Designing an antibody Fv against Tctex-1

A helical leucine stood out on Tctex-1 from Coemansia, where two aromatic side chains of the starting antibody met it. All structures and outcomes here came from computation, not from measurement.

Target: MSTDTAGTAPPDGLGYSVADIHKILRASVELAITPGEYRHAQLPTLHTNITTYADKKLAQLRPPNCKSIVTCTLVQNTGAGFHLANAMHWDGERDSVTTYKHETDGLVAVVSAYMVRCQ

Starting Fv: VH: QVQLQQSGPRLVRPSQTLSLTCAISGDSISRSGILWSWIRQSPSRGLEWLGRTYVRTPGLDDYAVSVKSRITVNPDTSRNQFTLQLNSVTPEDTALYYCAREPLIFPSLSMYLDYWGQGTLVTVSS VL: QSALTQPASVSGSPGQSITISCTGTSSDVELIDKLSWYQQHPDKAPKVLLYEASKRPSGVSSRFSGSKSGNTASLTISGLQAEDQADYHCSSNGNLTELVFGGGTKLTVL

Computed backbone of the complex, before any changes:
Amino acid sequence: MSTDTAGTAPPDGLGYSVADIHKILRASVELAITPGEYRHAQLPTLHTNITTYADKKLAQLRPPNCKSIVTCTLVQNTGAGFHLANAMHWDGERDSVTTYKHETDGLVAVVSAYMVRCQ
Amino acid sequence: QVQLQQSGPRLVRPSQTLSLTCAISGDSISRSGILWSWIRQSPSRGLEWLGRTYVRTPGLDDYAVSVKSRITVNPDTSRNQFTLQLNSVTPEDTALYYCAREPLIFPSLSMYLDYWGQGTLVTVSS
Amino acid sequence: QSALTQPASVSGSPGQSITISCTGTSSDVELIDKLSWYQQHPDKAPKVLLYEASKRPSGVSSRFSGSKSGNTASLTISGLQAEDQADYHCSSNGNLTELVFGGGTKLTVL
Repeated sequence: MSTDTAGTAPPDGLGYSVADIHKILRASVELAITPGEYRHAQLPTLHTNITTYADKKLAQLRPPNCKSIVTCTLVQNTGAGFHLANAMHWDGERDSVTTYKHETDGLVAVVSAYMVRCQ
Repeated sequence: QVQLQQSGPRLVRPSQTLSLTCAISGDSISRSGILWSWIRQSPSRGLEWLGRTYVRTPGLDDYAVSVKSRITVNPDTSRNQFTLQLNSVTPEDTALYYCAREPLIFPSLSMYLDYWGQGTLVTVSS
Repeated sequence: QSALTQPASVSGSPGQSITISCTGTSSDVELIDKLSWYQQHPDKAPKVLLYEASKRPSGVSSRFSGSKSGNTASLTISGLQAEDQADYHCSSNGNLTELVFGGGTKLTVL
């Protein structure tokens, strides 16, 4: 039986900080989105920029036996609203999902990172 | 026009902390898509990139492996400047230090240094 | 040892074209695609000439051009002038987040 008694025990099961993932997702959105009007034609570029940044930064963070999935949902903010939900059948002590929501008058961005331990 | 003006001491004793400041004019440190970095140059190692700040995500800034345990780059958005802090210096840290503006190009994530400070020669000796 | 390798020196006569090479490792194929070039005169900070191998920022002379082939990028200076005598550096982040620099090339104008 192994114990970590060095005074600063890292989180068991994950191998990374969920707070760090949240910062990565926030940065991906804030670096990619520029101020201005909603322009529907720019959404594919925004999707690419956000997911590419997040994927690269997550690769530096995740343990070797962990895979990551980044999703990015961009919706024009018309006031109509929308709902987004997840369902996972996994090991909650070794797997995680982190979500960052960015909302402006014209655009809602929801970015999620799914971190899944493979063995 | 963008200008980067460096300041800080030119002589630092071994084991102490080297601290340099880069003041930005003609641009905002908070500009989207722009990172801010420190580089040094010595005859023995040439140009070395040291690290960068993303400004808005403290704790996730990138640092070169060779100095990662000793370096911090700190933005100060209220003064439109950023600092280099390099701890536990030795004579091998003697170099000409530069700050630079570092655009991030999407989607390639290509990075380059389009404006540089004037350089500060820092000597580490007793 | 840097992931980017440059010749230590090159020379040319006024009016000639010269080429400076920068070779990356085969383990990081993105090094060359993301490569930038810098000119550095004595006692001056580097100045960017090209980025993403061949793109030229506003204000940089068209005498400076870039190309790539395999894992080698090339900076070509046409119509060589005395003021081109300087050190030239290549740099790239490749598929990593750290920027690396080549060892530099001293250009002598004869």

Numbering runs sequentially along each chain; H: and L: mark the binder's heavy and light chains, and unprefixed residues are the target's. That leucine, Leu31, lay against H:Tyr54 and H:Phe106. Nearby, H:Leu109 rested on Thr52, Tyr53 and Lys56, while H:Asp62 formed a salt bridge with Lys57. Each round modified the incumbent, the best design so far.

Round 1. With H:P107Y and H:L109Y, the binder likely ranked far below the starting design, which stayed. In CDR-H3, the proline had grazed Thr48, Asn49 and Thr52, beside the closely packed leucine. Two tyrosines may have been too bulky, but no reliable pose emerged to show it.

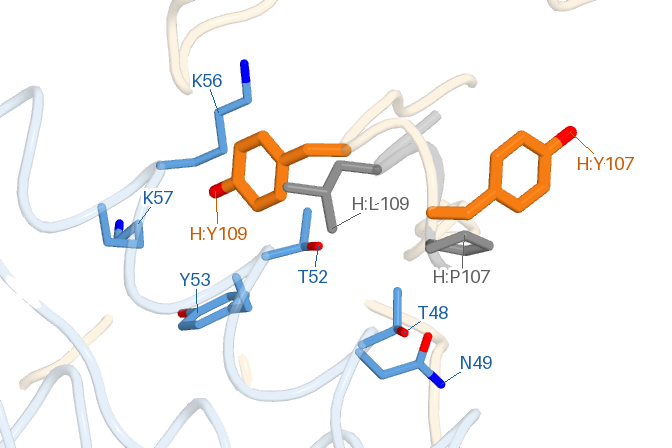
H:P107Y and H:L109Y near Thr52, Tyr53 and Lys56, with old side chains gray, new ones orange and target residues blue. Each close-up shows one of several predicted models, with close polar atoms joined by dashes; the text counts only contacts that most of the models share.

Round 2. The binder was changed by H:G33M and H:P107T, and predicted binding suffered. H:Met33 in CDR-H1 made a backbone-to-backbone hydrogen bond with Leu31, while H:Thr107 only brushed Thr52 and Lys56. These contacts did not explain the decline, and the pair was dropped.

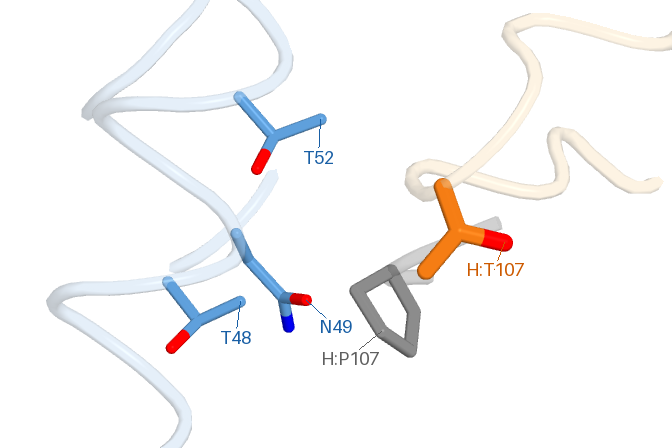
H:P107T beside Thr48, Asn49 and Thr52.

Round 3. H:G33P and L:T97S probably tightened binding, giving a new incumbent. In CDR-L3, threonine had scarcely reached Gln60, whereas serine hydrogen-bonded to both Lys57 and Gln60. Proline, like glycine, only skimmed Leu31, though it may have stiffened its loop. Either substitution could have supplied the gain.

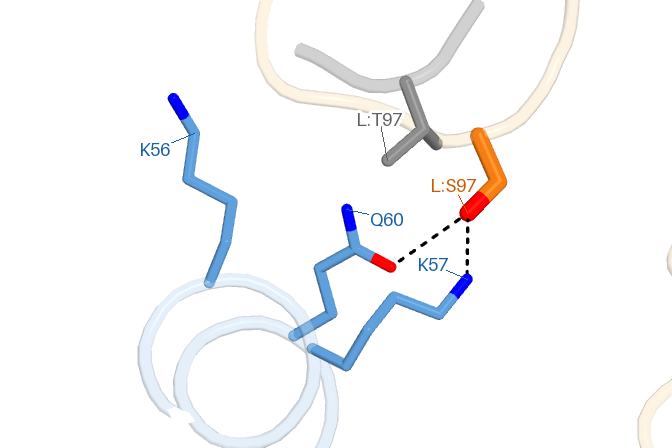
L:T97S beside Lys56, Lys57 and Gln60.

Round 4. H:R56G and H:P107N were evaluated together, and the prediction was unfavorable. H:Arg56 in CDR-H2 had hydrogen-bonded to the Glu30 backbone and, through its own backbone, to Arg26. Glycine kept neither bond, perhaps because it loosened the loop, and H:Asn107 remained peripheral. The incumbent stood.

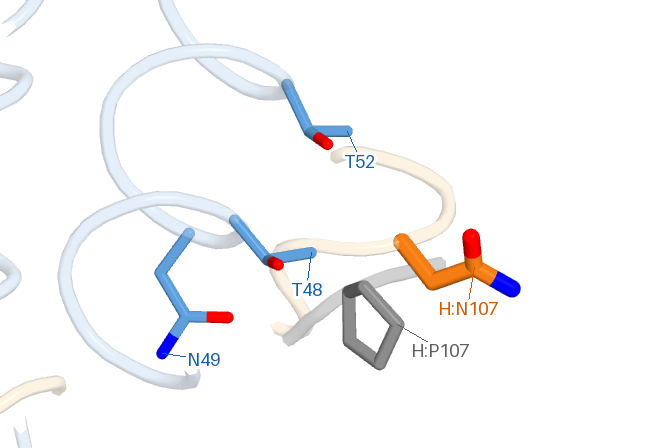
H:P107N beside Thr48, Asn49 and Thr52.

Round 5. With H:Y54D and H:G59A, the binder likely fell far below the incumbent. The tyrosine had covered Leu31 and Tyr53 and hydrogen-bonded to Lys57; aspartate hardly met Leu31, and the H:Asp62 salt bridge vanished. Alanine sat more snugly against Lys23 than glycine had, apparently too little to offset trading a ring for a charge beside nonpolar surface.

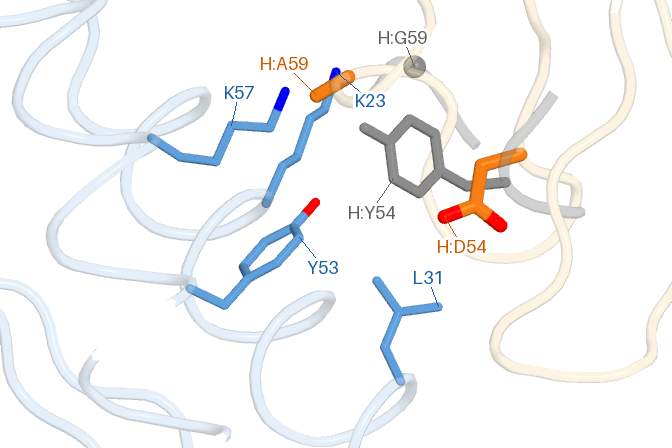
H:Y54D and H:G59A with Lys23, Leu31, Tyr53 and Lys57.

Round 6. The substitutions H:P33L and L:S97T impaired modelled binding and were discarded. Leucine touched Leu31 as lightly as proline had. The restored threonine leaned on Lys57 without serine's hydrogen bonds, and H:Ser32 lost its bonds to the Glu30 and Leu31 backbone. Either polar loss could have mattered.

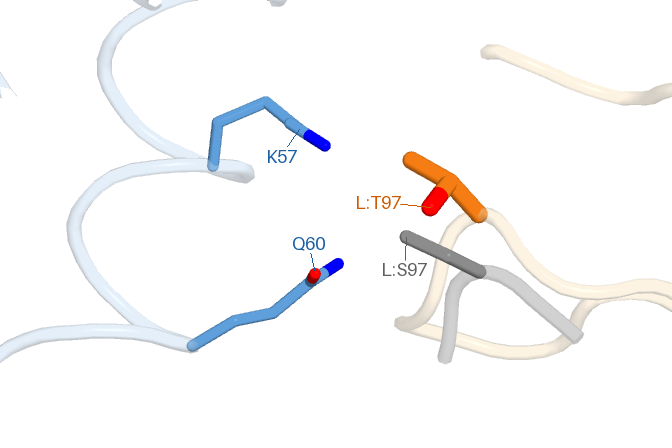
L:S97T beside Lys57 and Gln60.

Round 7. H:F106K and L:L99Y probably left the binder holding far less tightly, and neither was kept. Phenylalanine had lain against Leu31 and Asn49. In a shifted pose, lysine still met Leu31 and hydrogen-bonded to the Glu30 and Leu31 backbone, which H:Ser32 released. Neither L:Leu99 nor L:Tyr99 made steady contact, so the missing ring was the likelier cause.

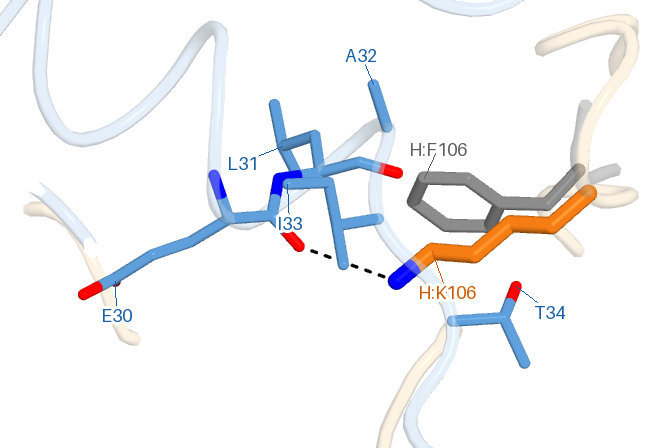
H:F106K near Glu30, Leu31 and Ala32, with the old binder laid onto the new pose.

Round 8. For H:P33M with H:T57M, the computed verdict was unfavorable, leaving the incumbent in place. H:Met33 again bonded to the Leu31 backbone. H:Thr57 had packed against Lys23, Arg26 and Ala27, and the longer methionine exchanged Lys23 for Glu30. Hydrogen bonds from H:Ser32 and H:Arg56 and the H:Asp62 salt bridge were lost, suggesting a disturbed fit.

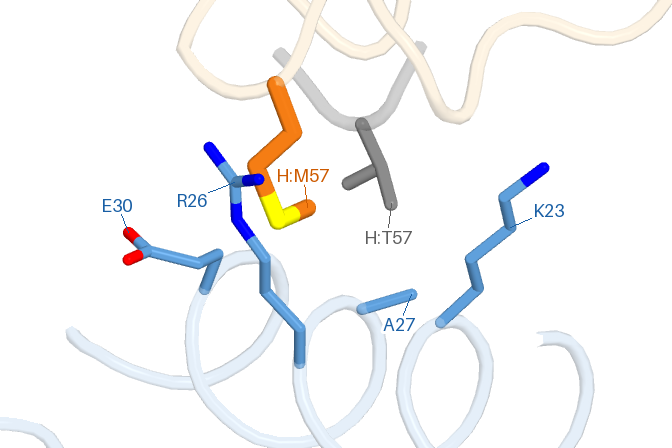
H:T57M among Lys23, Arg26, Ala27 and Glu30.

Round 9. With H:P33G and H:L109S, the binder likely ranked below the incumbent. Leucine had spanned Thr52, Tyr53 and Lys56, but the small, polar serine merely grazed Tyr53. Lost packing was a plausible cause, although the return to glycine, still just brushing Leu31, may have contributed.

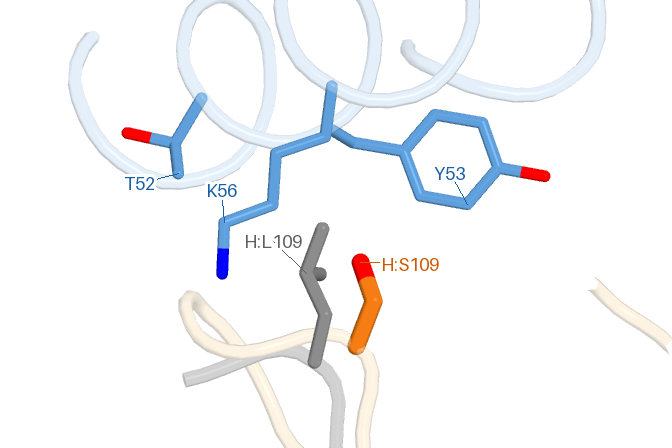
H:L109S beside Thr52, Tyr53 and Lys56.

Round 10. The binder received H:L60I and H:F106S, and a large predicted impairment ruled the pair out. H:Leu60 had contacted Lys23, and H:Phe106 had contacted Leu31 and Asn49. The new complex could not be placed reliably, so blaming the loss of the ring remained an inference.

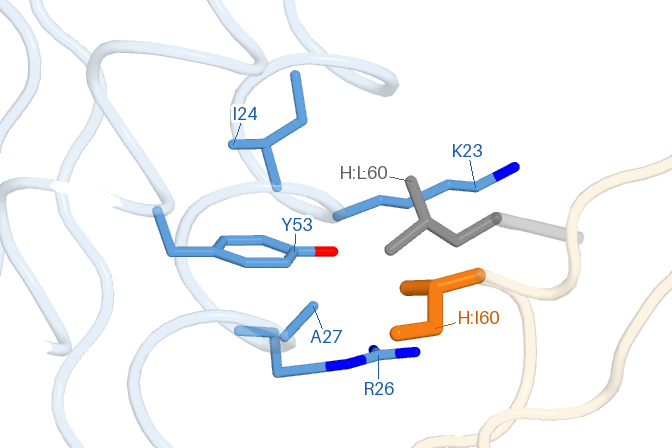
H:L60I near Lys23, Ile24, Ala27 and Tyr53.

Round 11. H:S32Q and H:F106K probably weakened binding greatly and were set aside. They replaced both the serine that bonded to the Glu30 and Leu31 backbone and the ring against Leu31. No dependable pose resulted, but every pair that removed H:Phe106 had now fared far worse.

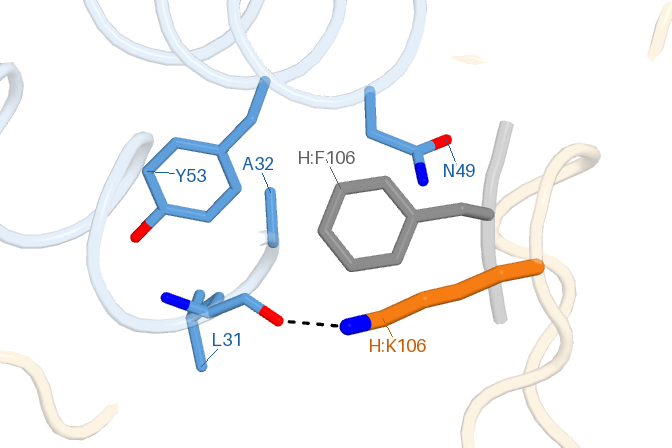
H:F106K near Leu31, Ala32, Asn49 and Tyr53.

Round 12. H:T57I and H:L60Y were assessed, and the prediction was strongly favorable; both entered the incumbent. Isoleucine, branched like threonine but nonpolar, kept the contacts with Lys23, Arg26 and Ala27. Where leucine had packed only against Lys23, tyrosine also reached Ile24 and Ala27 and hydrogen-bonded to Tyr53. H:Leu104 settled onto Leu31 as well. Broader packing seemingly outweighed the loss of the H:Asp62 salt bridge, though neither substitution was tested alone.

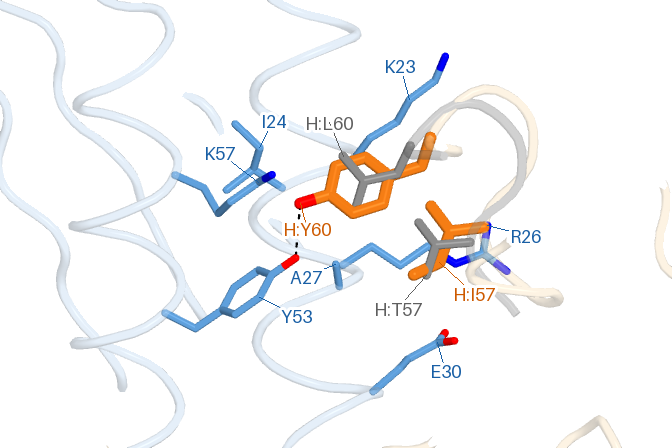
H:T57I and H:L60Y with Lys23, Ile24, Arg26, Ala27 and Tyr53.

Round 13. With H:S32L and H:P58Q, the binder likely ranked alongside the incumbent, which was retained. Leucine replaced serine's hydrogen bonds to Glu30 and Leu31 with packing against the same residues, perhaps an even trade. Glutamine, like proline, stayed at the fringe of Lys23 and Arg26.

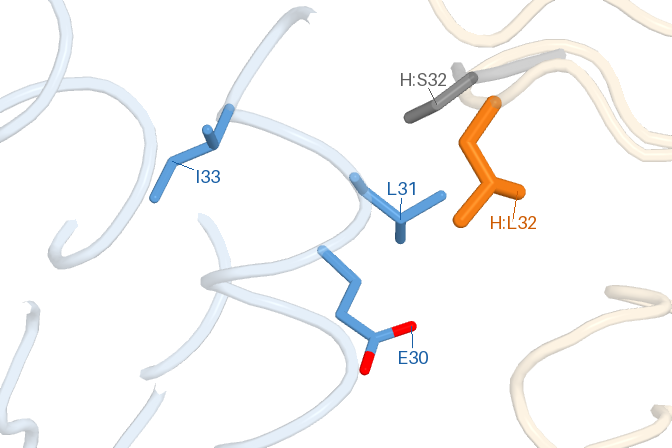
H:S32L beside Glu30, Leu31 and Ile33.

Round 14. The binder was changed by H:I57V and H:Y60P, and predicted binding fell sharply. Valine gave up isoleucine's hold on Lys23, Arg26 and Ala27, only brushing Lys23. Proline met Asp20 instead of tyrosine's partners and had no hydroxyl to offer Tyr53. The smaller pair presumably left this helix poorly covered.

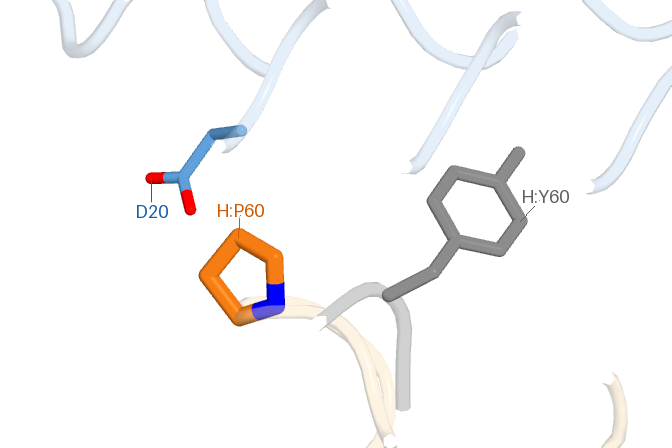
H:Y60P near Asp20, with the old binder laid onto the new pose.

The best design overall came from round 12. It carried H:G33P, H:T57I, H:L60Y and L:T97S, had a confidently modelled interface, and was predicted to bind far better than the start.

Final Fv: VH: QVQLQQSGPRLVRPSQTLSLTCAISGDSISRSPILWSWIRQSPSRGLEWLGRTYVRIPGYDDYAVSVKSRITVNPDTSRNQFTLQLNSVTPEDTALYYCAREPLIFPSLSMYLDYWGQGTLVTVSS VL: QSALTQPASVSGSPGQSITISCTGTSSDVELIDKLSWYQQHPDKAPKVLLYEASKRPSGVSSRFSGSKSGNTASLTISGLQAEDQADYHCSSNGNLSELVFGGGTKLTVL

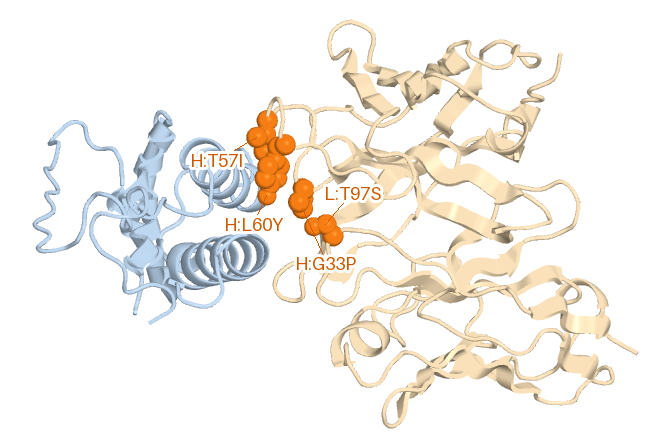
The final complex, with the target pale blue, the binder pale orange and side chains that differ from the start as orange spheres.

Taken together, the predictions favored broad nonpolar cover of the target's helices: aromatic H:Tyr54 and H:Phe106 around Leu31, a mid-sized hydrophobic H:Leu109 across Thr52, Tyr53 and Lys56, and branched H:Ile57 with aromatic H:Tyr60 along Lys23 to Ala27. They also favored hydrogen bonds from H:Tyr60 to Tyr53, from the H:Arg56 backbone to Arg26, and from a small L:Ser97, introduced with H:Pro33, to Lys57. Because substitutions came in pairs, each preference remained an inference. The predictions argued against charged or small replacements for the rings at Leu31, against serine or tyrosine in place of H:Leu109, and against shrinking the CDR-H2 side chains that lay along the helix.